Client: My starting design is a 76-residue minibinder against ribosome-binding factor A from an unclassified Spirochaetota bacterium. How does it sit?

Target sequence: MDYRTQKLEELIKEKLSLLLVKGLKDPRLLDSFITILDVKLARDGRSAKVIISVIGSEKEKSDAIRGFESARGFIQMKIGKELRVKYIPHLYFQLDDETEDRVRLVHRLIELERGEE

Starting design: SERELRQQVKKDWKELRPLIAKLADKDESGAIKVLSITINVVKELKRNAENYTPEQALQKIIATYQALIEFVKGQL

Modelled complex:
Amino acid sequence: MDYRTQKLEELIKEKLSLLLVKGLKDPRLLDSFITILDVKLARDGRSAKVIISVIGSEKEKSDAIRGFESARGFIQMKIGKELRVKYIPHLYFQLDDETEDRVRLVHRLIELERGEE
Amino acid sequence: SERELRQQVKKDWKELRPLIAKLADKDESGAIKVLSITINVVKELKRNAENYTPEQALQKIIATYQALIEFVKGQL
């Protein structure tokens, strides 16, 4: 992965994180704990995956993704203006699958193995 | 418990978020550094998830975010 790709990924992550705290009005994005963990740019530079962590219920996780998808055009417009790029990549929003759920699963399995409580 | 700690994280984030937004208006670089800290604590806990109970992870987020709230208030 070249240095320019990493710099663009970091810039998108920074600007999106700032936009999340300053400019997104959707209750599904305002009322939940949401963190932009990473941005992964495709090799051709035309799309990027935005990796999101949500601490909350499955409904809150689904609602966050829907909120980001509903706001995609606005997000791309705002970030495109700030980055001075000819084309901002198309953003695909994706939950960071299962790391939080893995911790919960491990604790659930430990409880079941000890069983008698 | 864990439910109460999740609610506390959400409460602290709801307090911290507008403070970061205010800081960004006067010191964008500082706001980006604060945001990086909020992100990096979550990333570290997810990378090392097997080393923490859910309660321990939430407590670390709470401690970090509460320290950032006080720090940002001092910058404003």

Consultant: The structures here are computed, so every effect on binding is a prediction rather than a measurement. The binder has three helices, and the first two make most of the contacts. Its Val9, Trp13, Val42 and Tyr65 gather around target Phe33, while Trp13 and Arg17 rest on target Val21. The second helix runs past target Leu18, Ser17, Thr35 and Leu37. Salt bridges surround these contacts, including binder Lys10 to target Glu60 and binder Asp25 to target Lys22.

Client: With that as the baseline, what about Glu2→Tyr/Ala21→Val? Glu2 has no stable contact, and Ala21 just grazes target Val21 and Lys22.

Consultant: Predicted binding is much weaker. Tyr2 finds no lasting partner. Val21 of the binder settles against both target residues, but binder Lys46 and Leu58 lose their packing on target Leu37 and Ile55. The added bulk may shift the binder, though either mutation could be responsible.

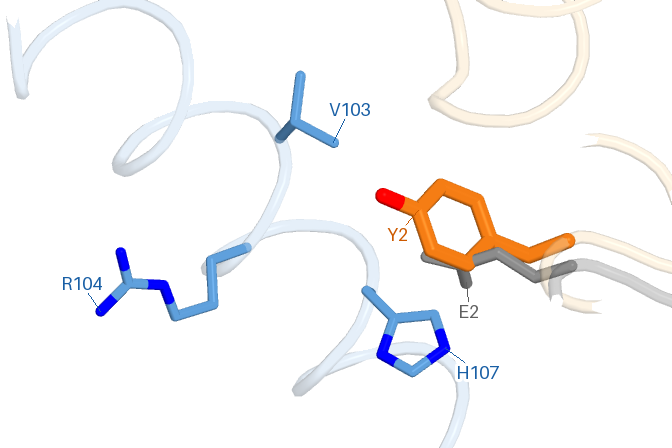
Glu2→Tyr near target Val103, Arg104 and His107, with the old side chain gray, the new one orange and target residues blue. Throughout, dashed lines are the polar contacts of just the one model drawn; some don't hold up in repeat predictions, and the text doesn't count them.

Client: And Arg6→Met/Val42→Asn? Arg6 lies against target Ile55, and Val42 against Phe33 and Leu37.

Consultant: This mutant underperforms in silico. Met6 still touches Ile55, while Asn42 trades its hydrophobic contacts for a hydrogen bond to target Thr35. A polar amide probably suits that greasy spot poorly, although its effect isn't isolated.

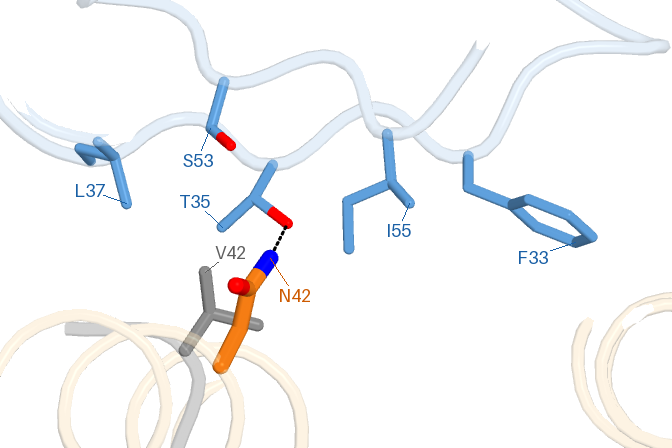
Val42→Asn with target Phe33, Thr35 and Leu37.

Client: What does Tyr52→Pro do? That loop tyrosine only brushes target His107.

Consultant: Predicted affinity is about the same. Pro52 makes no steady contact, which suggests the ring contributes little. The baseline stays.

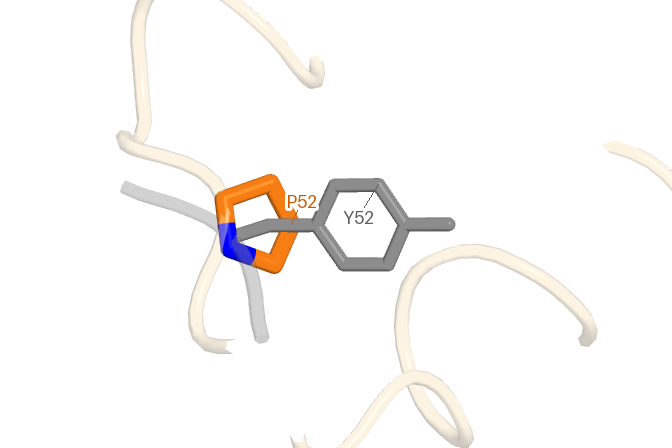
Tyr52→Pro, with no target residue close enough to draw.

Client: How about Arg17→His/Glu28→Gln? Arg17 lies across target Val21 and Leu30 and hydrogen-bonds to the Leu30 backbone. Glu28 pairs with target Lys15 and touches Leu18, though it is near Glu82.

Consultant: By the model, the mutant is far less likely to bind. His17 keeps Val21 but loses Leu30, and Gln28 keeps Leu18 but loses the salt bridge. Binder Trp13 also comes off target Val21. Histidine seems too short to replace arginine, and glutamine lacks the charge, so both may cost something.

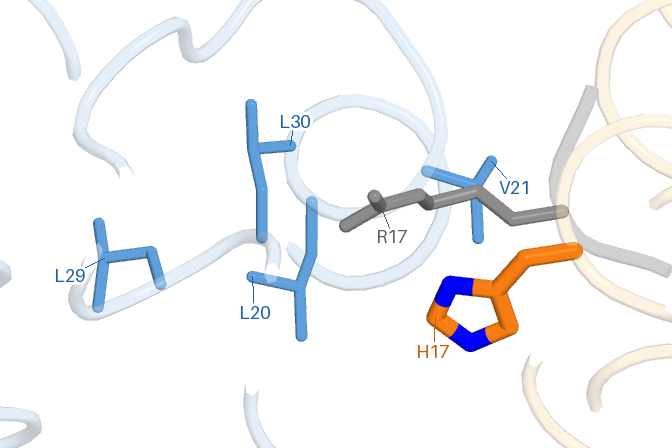
Arg17→His with target Val21, Leu29 and Leu30.

Client: What if Glu28→Ser is the only change at that Lys15 and Leu18 contact?

Consultant: Predicted affinity is much lower. Ser28 holds neither partner, and the distant bridge from binder Lys46 to target Asp96 goes too. This single mutation shows that Glu28 matters, presumably because its length reaches Leu18 while its charge complements Lys15.

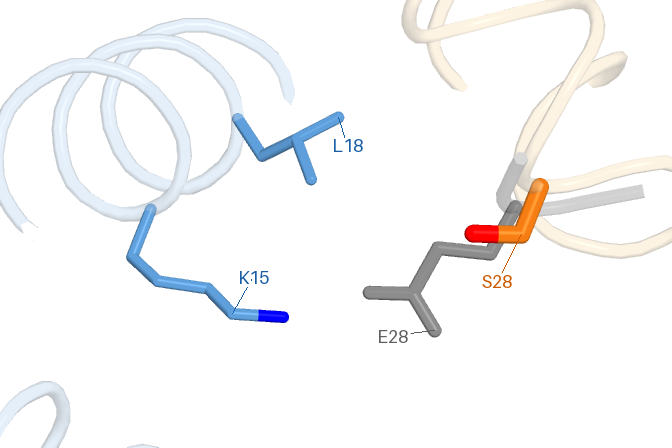
Glu28→Ser with target Lys15 and Leu18.

Client: Take Lys46→Leu/Glu50→Asp. Lys46 touches target Leu37 and pairs with Asp96, while Glu50 pairs with Arg102.

Consultant: Binding is predicted to be weaker. Asp50 preserves its salt bridge. Leu46 rests on target Leu37 and Thr99 but cannot pair with Asp96, and binder Val42 slips off Leu37. The lost charge at 46 is the likelier cause, though the mutations come together.

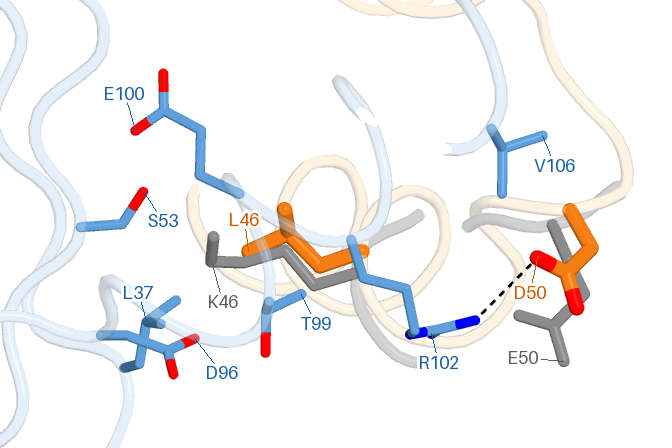
Lys46→Leu/Glu50→Asp with target Leu37, Asp96, Thr99 and Arg102.

Client: And Glu50→Asn alone, which takes away the charge facing target Arg102?

Consultant: It performs about as well as the baseline in silico, and isn't adopted. Asn50 has no stable partner, so the bridge appears dispensable. Salt bridges at an exposed edge often add little, because water solvates both charges well.

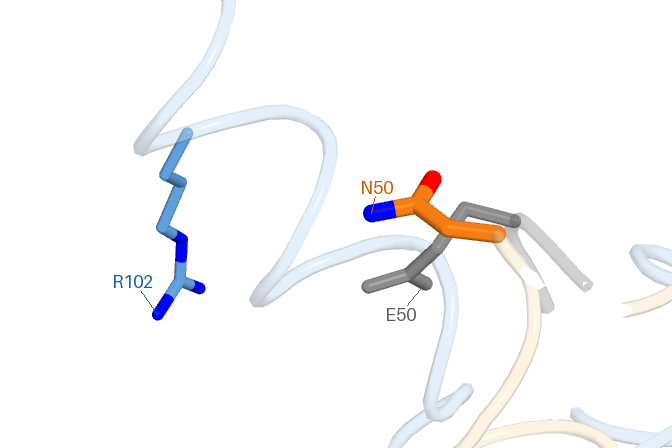
Glu50→Asn with target Arg102.

Client: What about Ile20→Val/Leu35→Tyr? Ile20 hardly reaches target Val21, and Leu35 nestles against Ser17 and Leu18.

Consultant: The mutant underperforms by a wide margin in silico. Val20 now rests on target Val21. Tyr35 leaves Leu18, touches Ser17 and Val21, and hydrogen-bonds to the target backbone at Ile34 and Ile36. Despite such gains, binder Trp13 loses Val21 and binder Lys43 loses its bridge to Asp38. The large ring may force a rearrangement that costs more than it adds, but Val20 could contribute.

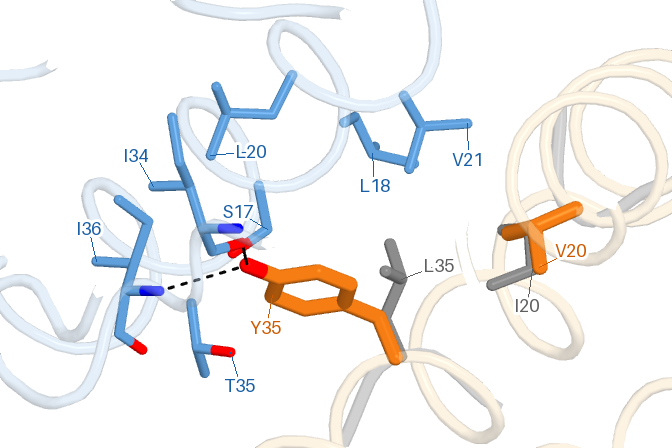
Ile20→Val/Leu35→Tyr with target Ser17, Leu18, Val21, Ile34 and Ile36.

Client: Consider Arg17→Tyr/Glu28→Leu. The old residues contact target Val21 and Leu30, and Lys15 and Leu18, respectively.

Consultant: It is much less likely to bind, by the model, and has no reliable placement on the target, so there are no new contacts to interpret. Losing both arginine's backbone hydrogen bond and glutamate's salt bridge is a plausible cause.

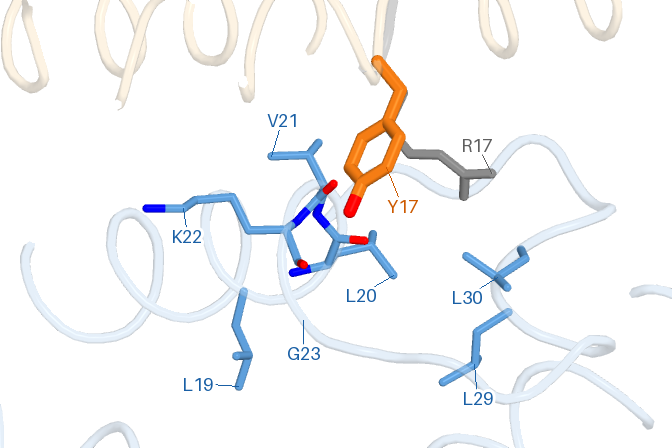
Arg17→Tyr, laid onto the baseline's pose, with target Val21, Leu29 and Leu30.

Client: How does Lys43→Phe fare? Lys43 pairs with target Asp38, touches Leu37 and hydrogen-bonds to its backbone, but sits near Lys13.

Consultant: Predicted binding weakens sharply. Phe43 retains only the packing on Leu37, and binder contacts with target Ile55 and Val103 disappear. The lysine's polar interactions apparently outweigh any repulsion from Lys13.

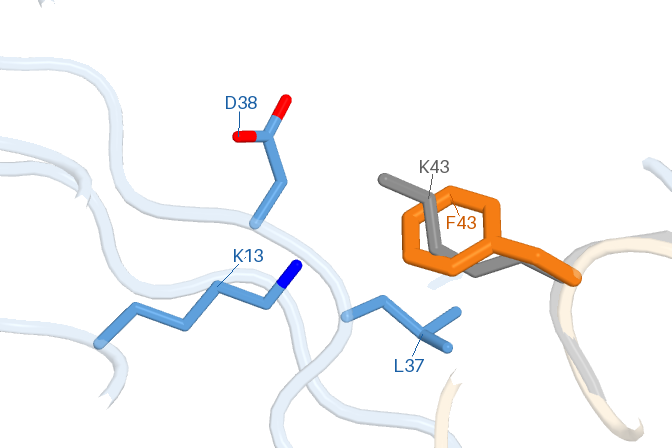
Lys43→Phe with target Lys13, Leu37 and Asp38.

Client: And Lys10→Glu/Arg17→Leu? Lys10 pairs with target Glu60, and Arg17 holds Val21 and Leu30.

Consultant: Predicted affinity is far lower, and the binding arrangement is too uncertain to describe. Glu10 would face a like charge, and leucine's side chain cannot hydrogen-bond to the target backbone. Every Arg17 replacement so far has come with another mutation, so its own importance remains an inference.

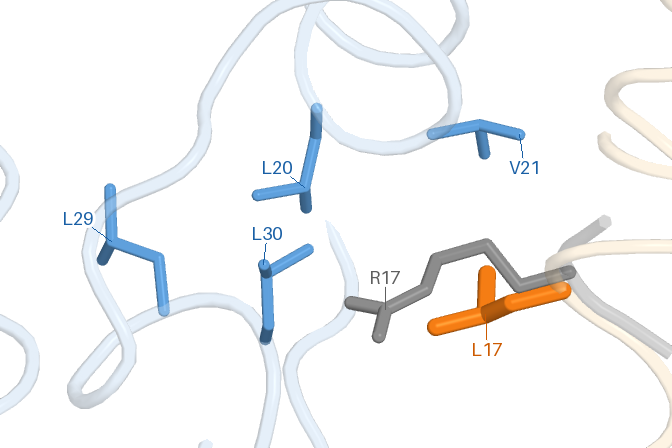
Arg17→Leu with target Val21, Leu29 and Leu30.

Client: What of Arg6→Gln/Ser36→Lys? Arg6 touches target Ile55, and Ser36 has no steady partner.

Consultant: This mutant outperforms the baseline in silico and replaces it. Gln6 keeps the Ile55 contact. Lys36 forms salt bridges with target Glu10 and Glu14 and lies against the latter. Reaching that acidic patch with a long, positive side chain probably explains the gain, although Gln6 may share the credit.

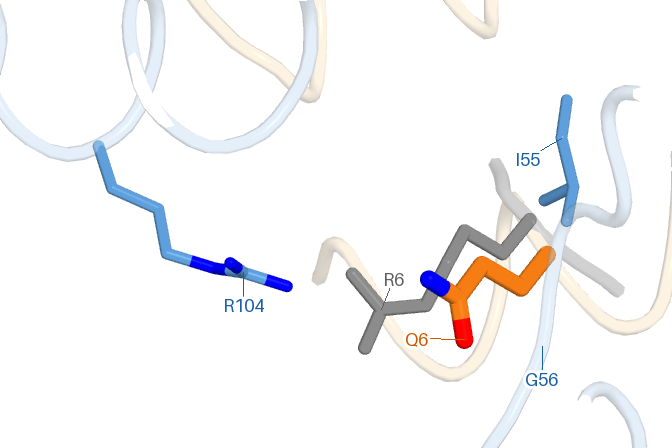
Arg6→Gln with target Ile55, Gly56 and Arg104.

Client: On that baseline, what does Ala21→Leu do? The alanine now rests on target Lys22.

Consultant: The mutant is far less likely to bind, according to the model, and no dependable pose emerges. Together with the earlier mutant carrying valine here, that suggests little room for anything larger than alanine.

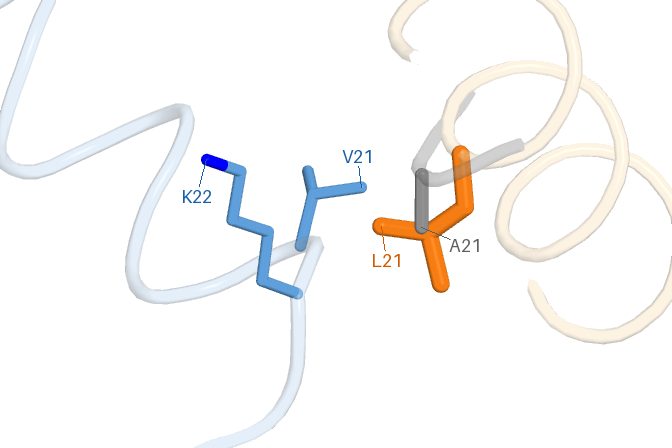
Ala21→Leu with target Val21 and Lys22.

Client: And Tyr52→Phe? In this baseline, Tyr52 has a backbone hydrogen bond with target His107.

Consultant: Predicted binding is essentially unchanged, so the baseline stands. Phe52 only skims His107. As with proline, the side chain at this loop position seems to matter little.

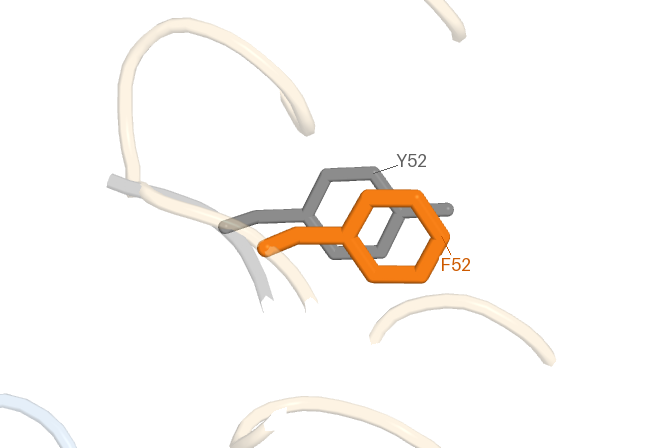
Tyr52→Phe, with no target residue near enough to show.

Client: How about Ile32→Glu? Ile32 sits against target Glu14 and Leu18.

Consultant: Predicted affinity drops steeply. Glu32 gains a salt bridge to target Lys15, but it gives up the packing and brings a negative charge close to Glu14. Binder Lys36 also stops resting on Glu14. The site seems to need a hydrophobic side chain, despite the charges around it.

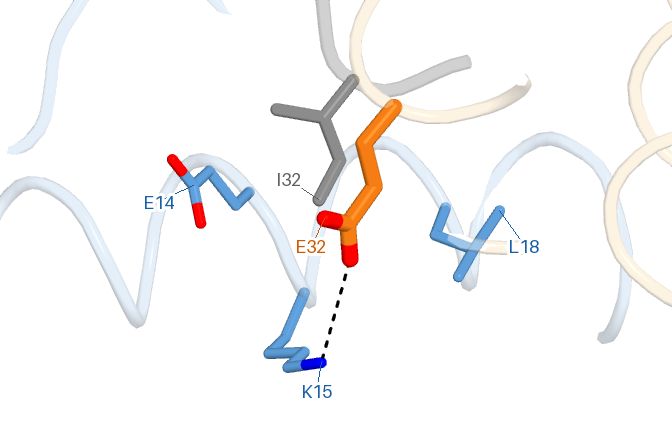
Ile32→Glu with target Glu14, Lys15 and Leu18.

Client: What happens with Gln6→Asp/Lys43→His? Gln6 touches target Ile55, and Lys43 pairs with Asp38 near Lys13.

Consultant: It underperforms badly in silico. The shorter Asp6 scarcely reaches Ile55. His43 touches Leu37 and hydrogen-bonds to its backbone, but has no bridge to Asp38. Phenylalanine lost that bridge too, which points to a need for positive charge at 43, though Asp6 may add to the damage.

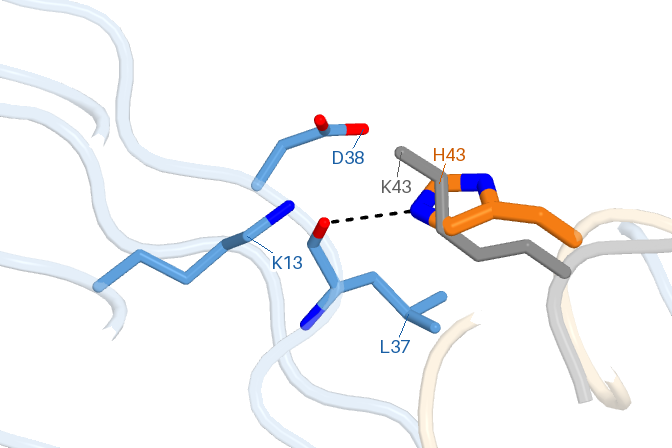
Lys43→His with target Lys13, Leu37 and Asp38.

Client: And Ile39→Arg? Ile39 lies against target Lys13 and Thr35.

Consultant: Predicted binding is stronger, and the mutation is kept. Arg39 retains both contacts, extends to target Ile36 and Leu37, hydrogen-bonds to Ser17 and forms a salt bridge with Glu10. Its long stem seems to take over isoleucine's packing while its tip finds polar partners, outweighing the nearby positive charge of Lys13.

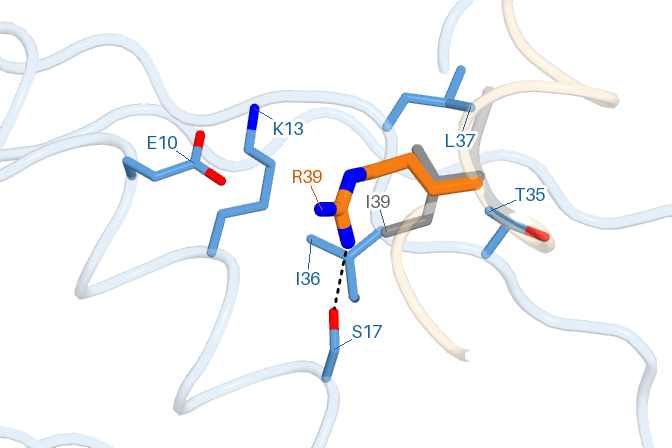
Ile39→Arg with target Glu10, Lys13, Ser17, Thr35, Ile36 and Leu37.

Client: Which design comes out best overall?

Consultant: The one carrying Arg6→Gln/Ser36→Lys/Ile39→Arg. Its predicted affinity is much higher than the starting design's, and its interface is modelled with confidence. Lys36 and Arg39 both pair with target Glu10, though Lys36 no longer engages Glu14.

Final design: SERELQQQVKKDWKELRPLIAKLADKDESGAIKVLKITRNVVKELKRNAENYTPEQALQKIIATYQALIEFVKGQL

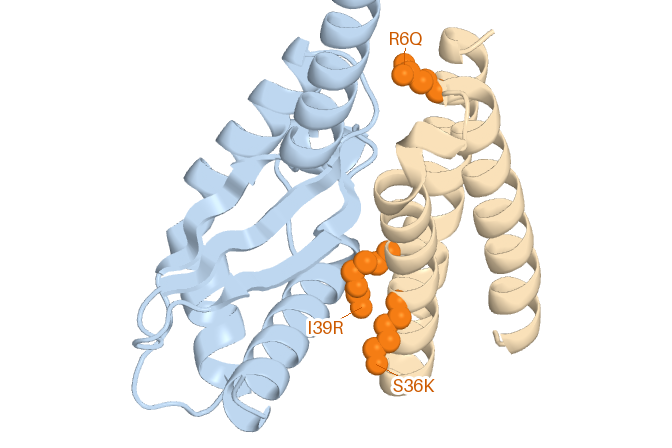
The final complex, with the target pale blue, the binder pale orange and the side chains that differ from the start as orange spheres.

Client: So what does this target want from a binder?

Consultant: The predictions favor a hydrophobic center bordered by well-matched charges. Binder Ile32 and Leu35 cover target Leu18, while Val9, Trp13, Val42, Ile61 and Tyr65 surround Phe33. Of these, only 32 is tested by a single mutation.

Long, positive side chains are favored at binder 36 and 39, facing target Glu10, and at 43, facing Asp38. Glutamate is favored at 28, against target Lys15 and Leu18. On less direct evidence, keep Arg17 for the Leu30 backbone, Lys10 for Glu60 and Lys46 for Asp96. Positions 50 and 52 look tolerant.

The predictions argue against bulk at 21, an acid at 32, a short side chain at 28 and a neutral ring at 43, and more tentatively against tyrosine at 35 or a polar residue at 42. New polar contacts look most useful when they preserve the packing already there.